# Reading a minibinder's interface with a DUF559 protein

Our starting design is a 64-residue minibinder that rests its second and third helices, and the loop between them, against a DUF559 domain-containing protein from Planctomycetia.

Target: MTKRNPIEDARELRKRQTEAEVLLWSMLRAKQVCGLKFRRQYPEPPYILDFACHAKKFAVEIDGGYHDDQYEKDQQRERYLIDKGWDIIRFPNEDVLGDVESVAIVIAKHLGLKYEFKKRPGGISSVLHRQRIHTDQEQRRPQP

Starting binder: MTREEKLKFAAELEAIMAEGDYKRAVYEILRSPGRYPDEDGNDFDDPEEARAVVENWIAWLKSQ

Predicted structure:
């Protein structure tokens, strides 16, 4: 029986989860999805929720897929948050990394909303802003 | 976390709150500065929201 390397598996899982969190936030930020206000790392004691829309009492969690040693803790967390009134949906890292817009569509459908995405400056626009500065010939000397 | 540790942490958060630094108190709850510094408001720039979140956490710590 081939034993998995738990150190390498854990390191790779954390990297993919970080990438998935960044990607999903690029969609949920700035009320871009259905006008919903999301926050990252929302404190609901004793837990920290990955993404929360407080107005809907709705949370999105990215699940790393490792469940053998954590099943009972995951059930306790879920029951506690449901008791606090949270509506929680979970997505595997792979679903987020593979097609983040489909994740946003599922979120809208789950909430009974027509999917709408209105791109806002800041996140993706930071890339475009850097490109504009670069082409203005002053990109090597930042403005005060 | 023991009951004594929970009460100690609540007192630490209360001290920060008394200084008016509600955002720092949120980051103590998160145990690390956000990896996502964020102009979009995820850094708890709204002091009323930051206060409410920390007060909720303090109340939980004290109820255990």
């Amino acid at each position: 029986m081939t034993k998995r390397n738990p150190i390498e598996d854990a390191r790779e899982l954390r990297k993919r989860q970080t990438e998935a969190e960044v990607l999903l936030w690029s969609m949920l930020r700035a009320k871009q999805v259905c006008g919903l206000k999301f926050r990252r790392q929302y404190p609901e004691p004793p837990y920290i929720l990955d993404f929360a829309c407080h107005a809907k009492k709705f949370a999105v969690e990215i699940d790393g897929g490792y469940h053998d040693d954590q099943y009972e803790k995951d059930q306790q967390r879920e029951r506690y948050l449901i008791d606090k009134g949270w509506d929680i949906i979970r997505f595997p890292n792979e679903d987020v990394l593979g097609d983040v817009e489909s994740v946003a569509i599922v979120i809208a459908k789950h909430l009974g909303l027509k999917y709408e995405f209105k791109k806002r400056p800041g996140g993706i626009s930071s890339v475009l802003h850097r490109q504009r500065i670069h082409t203005d010939q002053e990109q090597r000397r930042p403005q005060p | 976390m023991t009951r004594e540790e929970k009460l100690k942490f609540a007192a630490e958060l209360e001290a920060i709150m008394a200084e008016g630094d509600y955002k720092r108190a949120v980051y103590e709850i998160l145990r690390s500065p956000g990896r996502y510094p964020d102009e979009d408001g995820n850094d708890f720039d709204d002091p009323e929201e930051a206060r409410a979140v920390v007060e909720n956490w303090i109340a939980w710590l004290k109820s255990q």

Every structure and every change in binding here is computed, not measured.

On helix 3, Trp57 lies along the target from Pro43 to Ile48, flanked by Val53, Asn56 and Trp60, while Glu49 forms a salt bridge with target Arg39. Helix 2 contributes Ile29 and Leu30, and the loop reaches target Trp25, Arg29, Lys37, Arg39 and Pro43.

Residues belong to the binder unless marked as the target's. Each candidate is built from, and compared with, the best design so far: the parent.

## The loop and its flanking helices

Problem: How would you tag G41Y/N42D/W60I: better, worse or tie?

Solution: Worse, by prediction. The binder sits differently. Tyr41 loses glycine's backbone hydrogen bond to target Arg39, residue 42 leaves target Trp25, and Ile60 trades target Pro46 for Pro43 and Ile48. The lost loop contacts may outweigh that exchange.

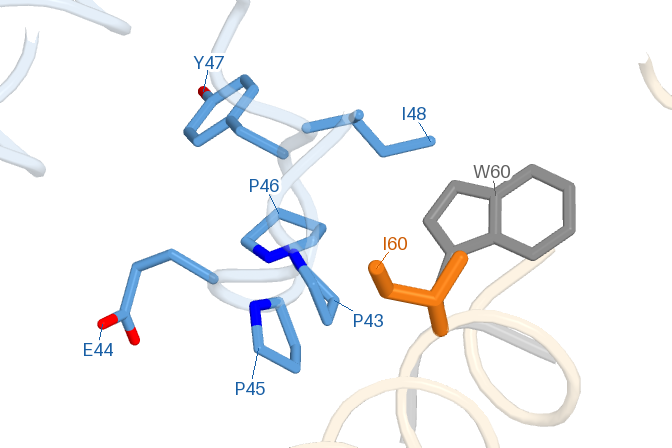
W60I beside target Pro43 through Ile48, with the old side chain gray, the new orange and the target's residues blue. The close-ups each come from a single predicted structure, whose polar contacts are dashed; only those that persist from model to model count as bonds in the text.

Problem: Should L30Y/D38Y bind less or more avidly than the parent?

Solution: Far less avidly, the prediction says. In the parent, Leu30 rests against target Gln41 and Ile48, and Asp38 grazes target Trp25 and Arg40. The tyrosines may be too bulky, but there is no reliable pose to inspect.

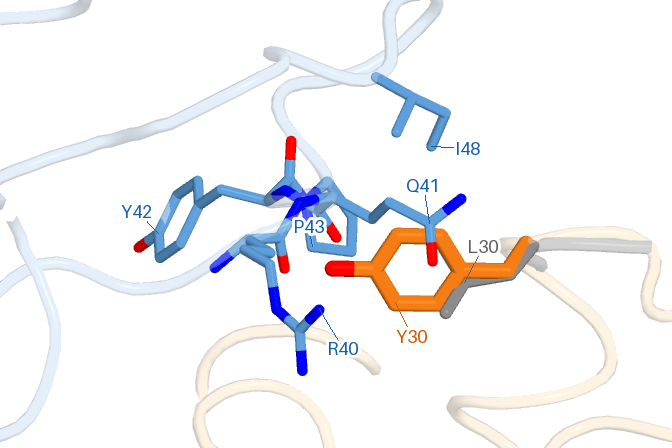
L30Y overlaid on the parent's pose, near target Arg40 through Pro43 and Ile48.

Problem: Does L30M/N42I/N56Q help or hurt?

Solution: It hurts predicted binding badly. Leu30 changes along with Asn42, which touches target Trp25, and Asn56, which touches target Pro45. The candidate cannot be placed confidently, so the cause stays open.

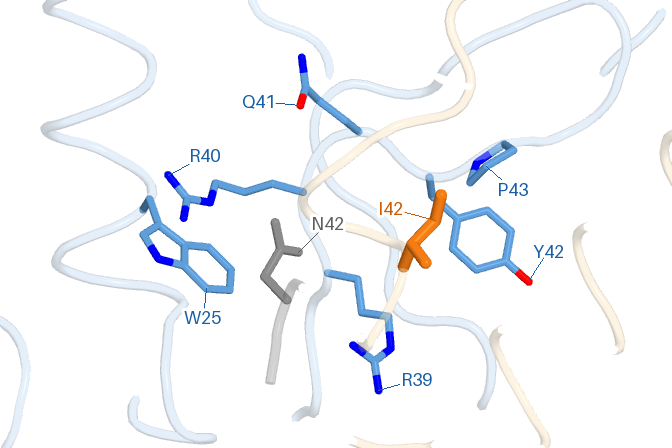
N42I on the parent's pose, near target Trp25 and Arg39 through Pro43.

Problem: Better, worse or tie for D40N/N42V/W57Y?

Solution: Far worse, as computed, with no dependable pose. Asn40 lacks the charge that pairs Asp40 with target Arg29, and tyrosine offers less ring surface than Trp57. Neither effect is separated from that of Val42.

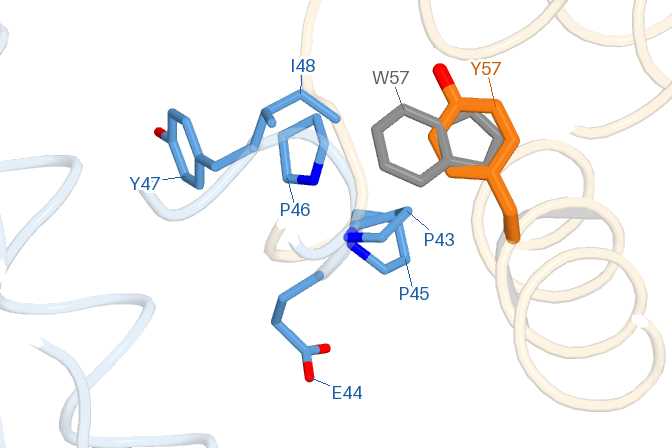
W57Y on the parent's pose, along target Pro43 through Ile48.

Problem: Would you expect I29F/D40Y to bind less or more avidly?

Solution: Far less avidly, as modelled. Aromatic rings replace Ile29, against target Pro43, and Asp40, against target Arg29. Crowding is possible, though the placement is too uncertain to tell.

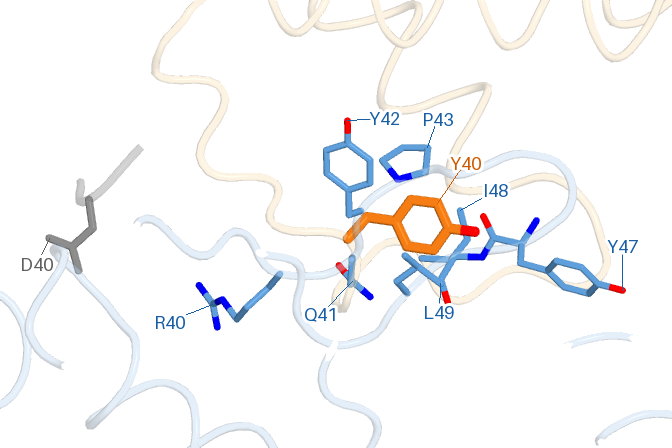
D40Y on the parent's pose, with target Arg40 through Pro43 and Tyr47 through Leu49.

Problem: Does D40E/E49K help or hurt?

Solution: It hurts greatly in the prediction, leaving no trustworthy pose. Glu40 keeps its charge, but Lys49 puts a positive group where glutamate pairs with target Arg39, plausibly turning attraction into repulsion.

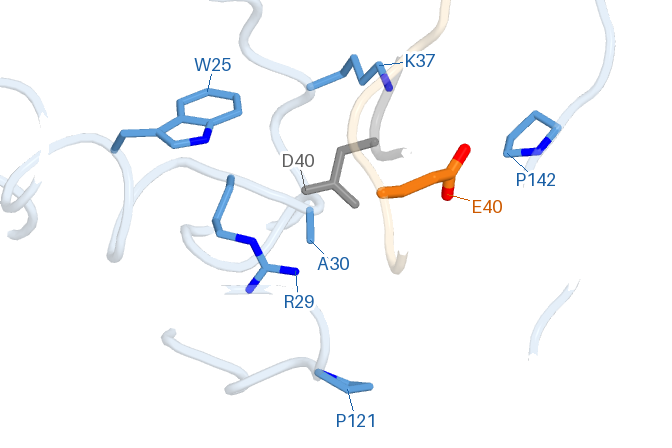
D40E with target residues including Trp25, Arg29 and Lys37.

Problem: Which tag fits D40N/N42S/W57Y: better, worse or tie?

Solution: Far worse by prediction, again without a settled pose. Serine at 42 fares like valine, casting suspicion on the shared D40N and W57Y, although both candidates also lose Asn42.

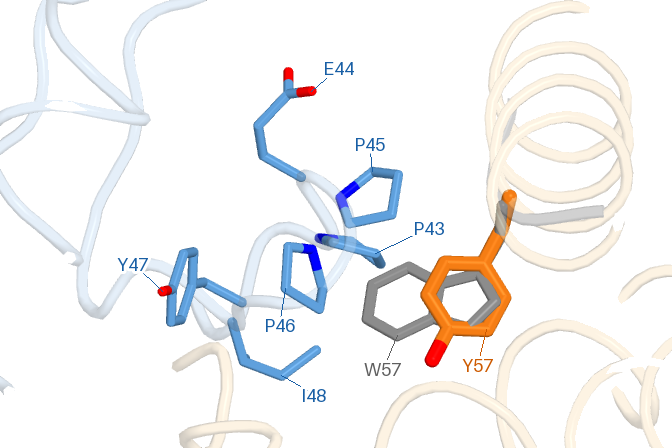
W57Y overlaid on the parent's pose, beside target Pro43 through Ile48.

## Where helix 2 meets the loop

Problem: Can you tell me whether P33D/N42Q should bind less or more avidly?

Solution: More avidly, as predicted, and it becomes the parent. Unlike Pro33, Asp33 rests on target Ile48, while Gln42 leaves target Trp25 and only brushes target Gln41 and Ser126. The binder shifts, and Asp40 loses its salt bridge. Arg35, though unmutated, now lies against target Ile48, hydrogen-bonds to its backbone and pairs with target Asp50. This new anchor probably explains the gain, but neither mutation can claim it alone.

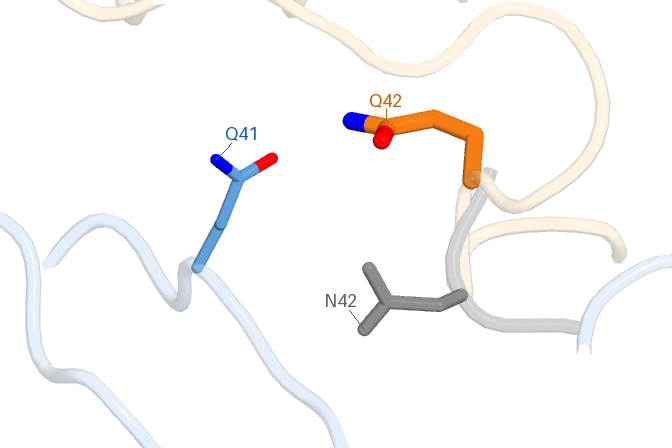
N42Q beside target Gln41, with the old binder overlaid on the new pose.

Problem: Does L30V/R35A/G41S help or hurt?

Solution: It hurts modelled binding severely, and no convincing pose emerges. Alanine cannot reproduce Arg35's salt bridge or side-chain hydrogen bond, a likely cost. Shortening Leu30 and replacing flexible Gly41 may also matter.

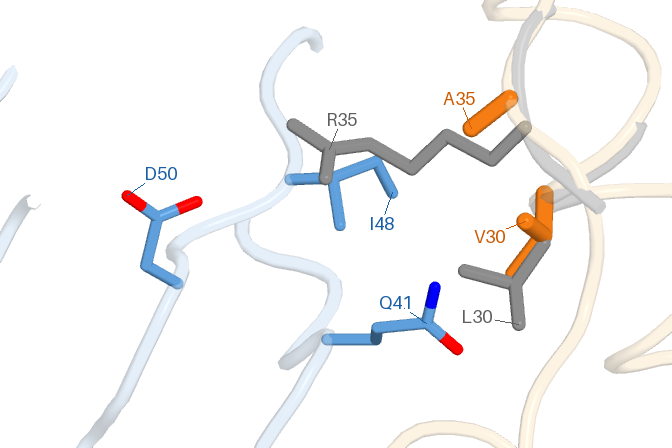
R35A/L30V on the parent's pose, near target Gln41, Ile48 and Asp50.

Problem: Is L30F/R31Q/D40Y better, worse or a tie?

Solution: Far worse, by computation. Phe30 keeps leucine's partners, residue 31 stays unengaged, and Tyr40 gains contact with target Val22 and Arg40, including a backbone hydrogen bond. The binder shifts and Phe44 leaves target Tyr42, but these contacts hardly explain so large a fall.

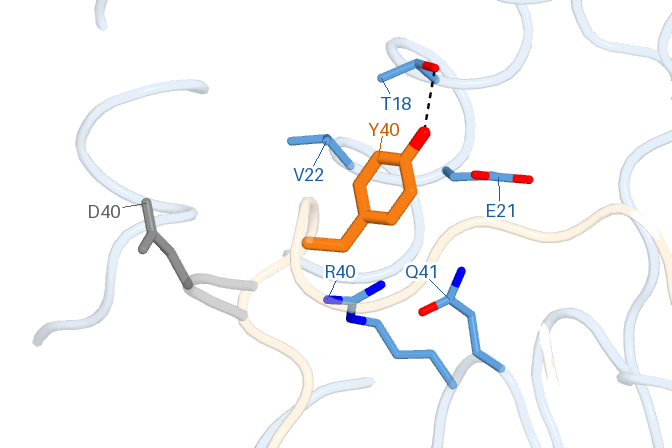
D40Y with target residues including Val22, Arg40 and Gln41.

Problem: Should Y36F/P37K/N56D bind less or more avidly?

Solution: Far less avidly, in the model. Lys37 meets target Gln41 more fully than proline, and Gly41 gains a backbone hydrogen bond to target Arg40. However, Asp38 loses its salt bridge to that arginine and residue 56 nearly leaves target Pro45, losses that may dominate.

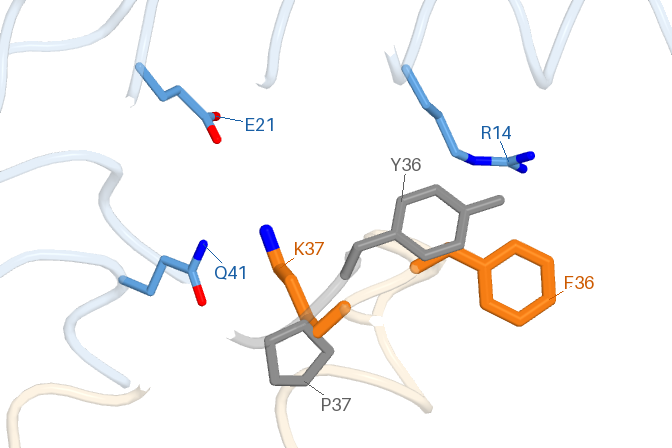
P37K/Y36F near target Arg14, Glu21 and Gln41.

## Helix 3 and the surrounding surface

Problem: Does E39Y/D40L/W57M help or hurt?

Solution: It hurts predicted binding sharply, and the pose is unresolved. Glu39 and Asp40 have no lasting target contacts in this parent, so suspicion falls on replacing Trp57's broad ring with a flexible chain.

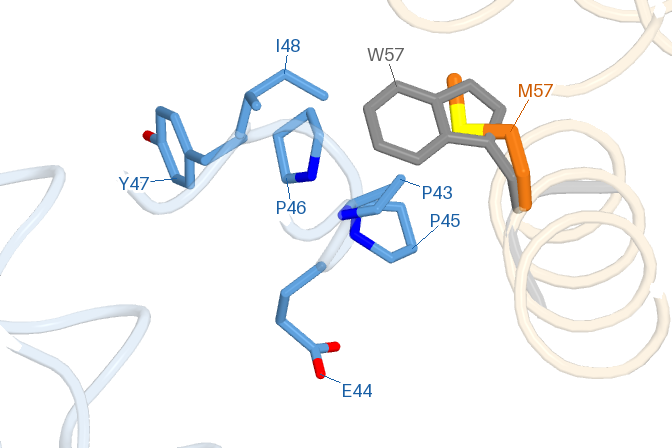
W57M on the parent's pose, along target Pro43 through Ile48.

Problem: Better, worse or tie for L30N/Q42I/E49D?

Solution: Far worse, as modelled, with no reliable placement. The shorter Asp49 may struggle to reach target Arg39, but Leu30 also turns polar and peripheral Gln42 turns hydrophobic, so we cannot assign blame.

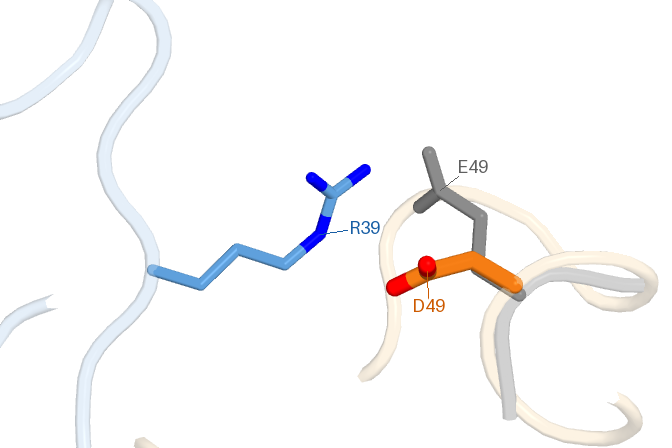
E49D on the parent's pose, beside target Arg39.

Problem: Would L30S/D33V/W60I bind less or more avidly?

Solution: About equally avidly, by prediction, so the parent stays. In a different pose, residues 30 and 33 both release target Ile48. Ile60 keeps tryptophan's contacts with target Pro45 and Pro46 and adds target Pro43 and Ile48, perhaps compensating.

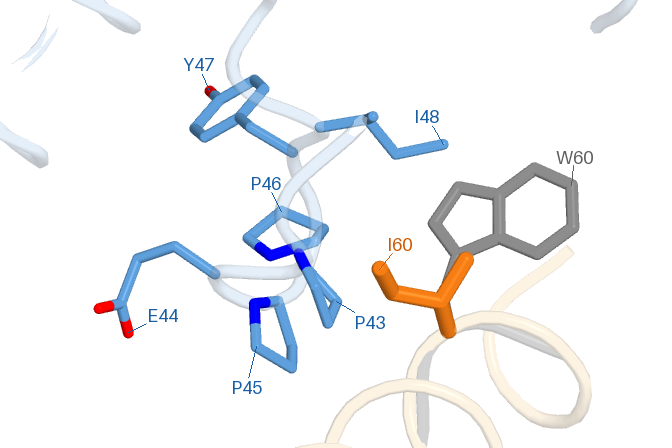
W60I in the new pose, along target Pro43 through Ile48.

Problem: Does D40N/F44L/A50M help or hurt?

Solution: It helps predicted binding, and this candidate becomes the parent. Leu44 gives up phenylalanine's contacts with target Tyr42 and Pro43 and only grazes target Arg39. Met50 now reaches that arginine, which alanine does not, while residue 40 stays unengaged. Methionine may suit the arginine's hydrocarbon stem, though its effect is not isolated.

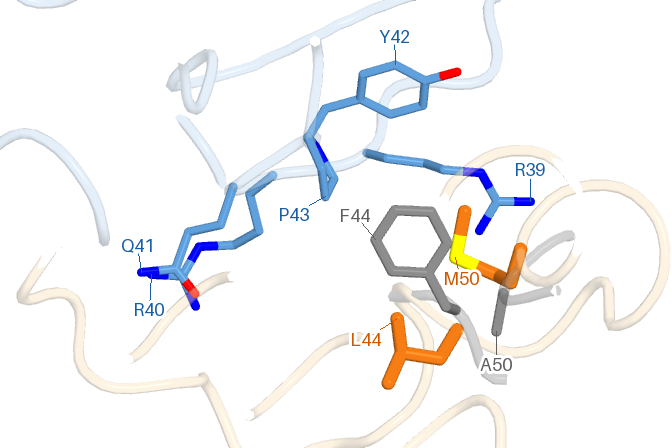
F44L/A50M beside target Arg39 through Pro43.

Problem: How would you tag R35V/L44Y/W57Y: better, worse or tie?

Solution: Far worse, as computed. Val35 loses arginine's hold on target Ile48 and Asp50, and Tyr57 retains only target Pro43 and Pro45. Tyr44 meets target Arg39, but in the shifted pose Met50 leaves it and Leu30 moves to target Pro43. Several anchors seem to weaken together.

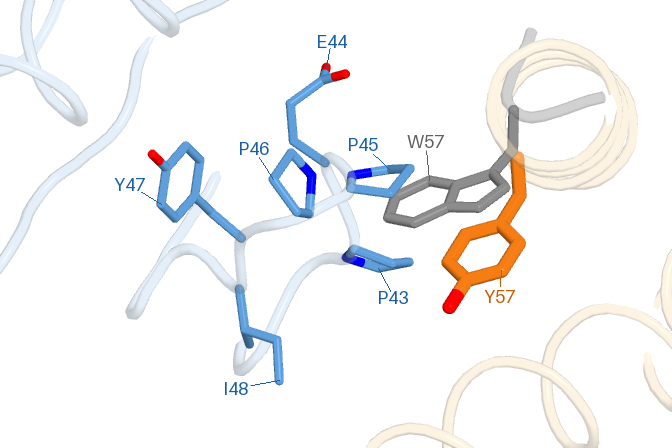
W57Y against target Pro43 through Ile48.

Problem: Should K8A/K62R bind less or more avidly?

Solution: About equally avidly, in the prediction, and the parent stays. Neither position engages the target before or after, which fits the tie.

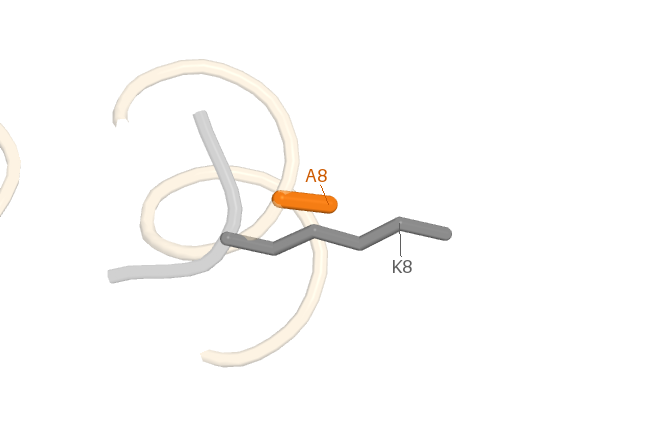
K8A, with no target residue near enough to draw.

Problem: Does K6H/R35V help or hurt?

Solution: It hurts computed binding greatly. Residue 6 makes no lasting contact either way, which points to R35V. Valine touches target Gln41 and Ile48 but loses the hydrogen bond and salt bridge, suggesting that packing alone is insufficient here.

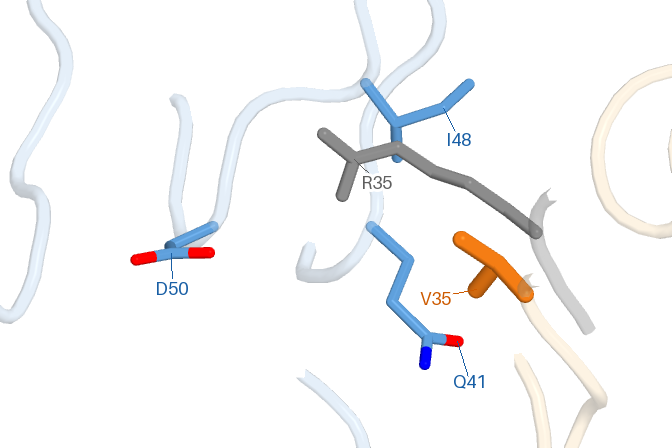
R35V beside target Gln41, Ile48 and Asp50.

## The whole interface

The best design carries P33D/D40N/N42Q/F44L/A50M. It is predicted to bind far better than the start, with a confidently modelled interface.

Final binder: MTREEKLKFAAELEAIMAEGDYKRAVYEILRSDGRYPDENGQDLDDPEEMRAVVENWIAWLKSQ

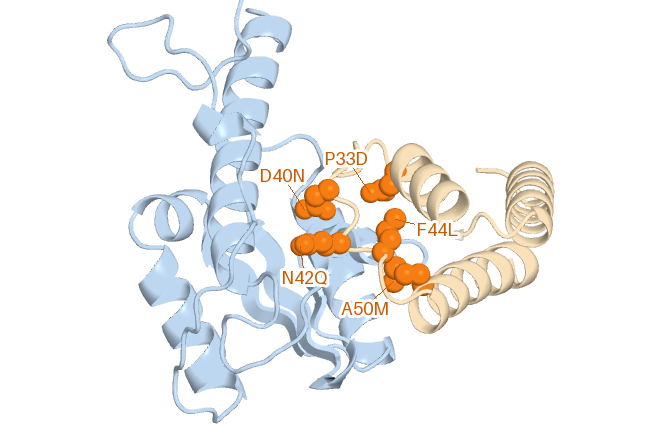
The final complex, target pale blue and binder pale orange, with mutated side chains as orange spheres.

What does this target want? The predictions favor broad nonpolar cover over its proline-rich stretch from Pro43 to Ile48. Trp57 is central, supported by Ile29, Leu30, Val53, Asn56 and Trp60. They also favor complementary charges nearby: Arg35 for target Asp50 and the target Ile48 backbone, Asp38 for target Arg40, and Glu49 for target Arg39. That last arginine also receives Met50's long side chain and a backbone hydrogen bond from Asp43, while Asp33 adds contact with target Ile48.

The predictions argue against shrinking Trp57, replacing Arg35 with a small hydrophobic residue, or shortening Glu49 or reversing its charge, although each comes bundled with other mutations. Positions 30 and 60 show some latitude when changed along with 33, and Asp40's original salt bridge appears dispensable.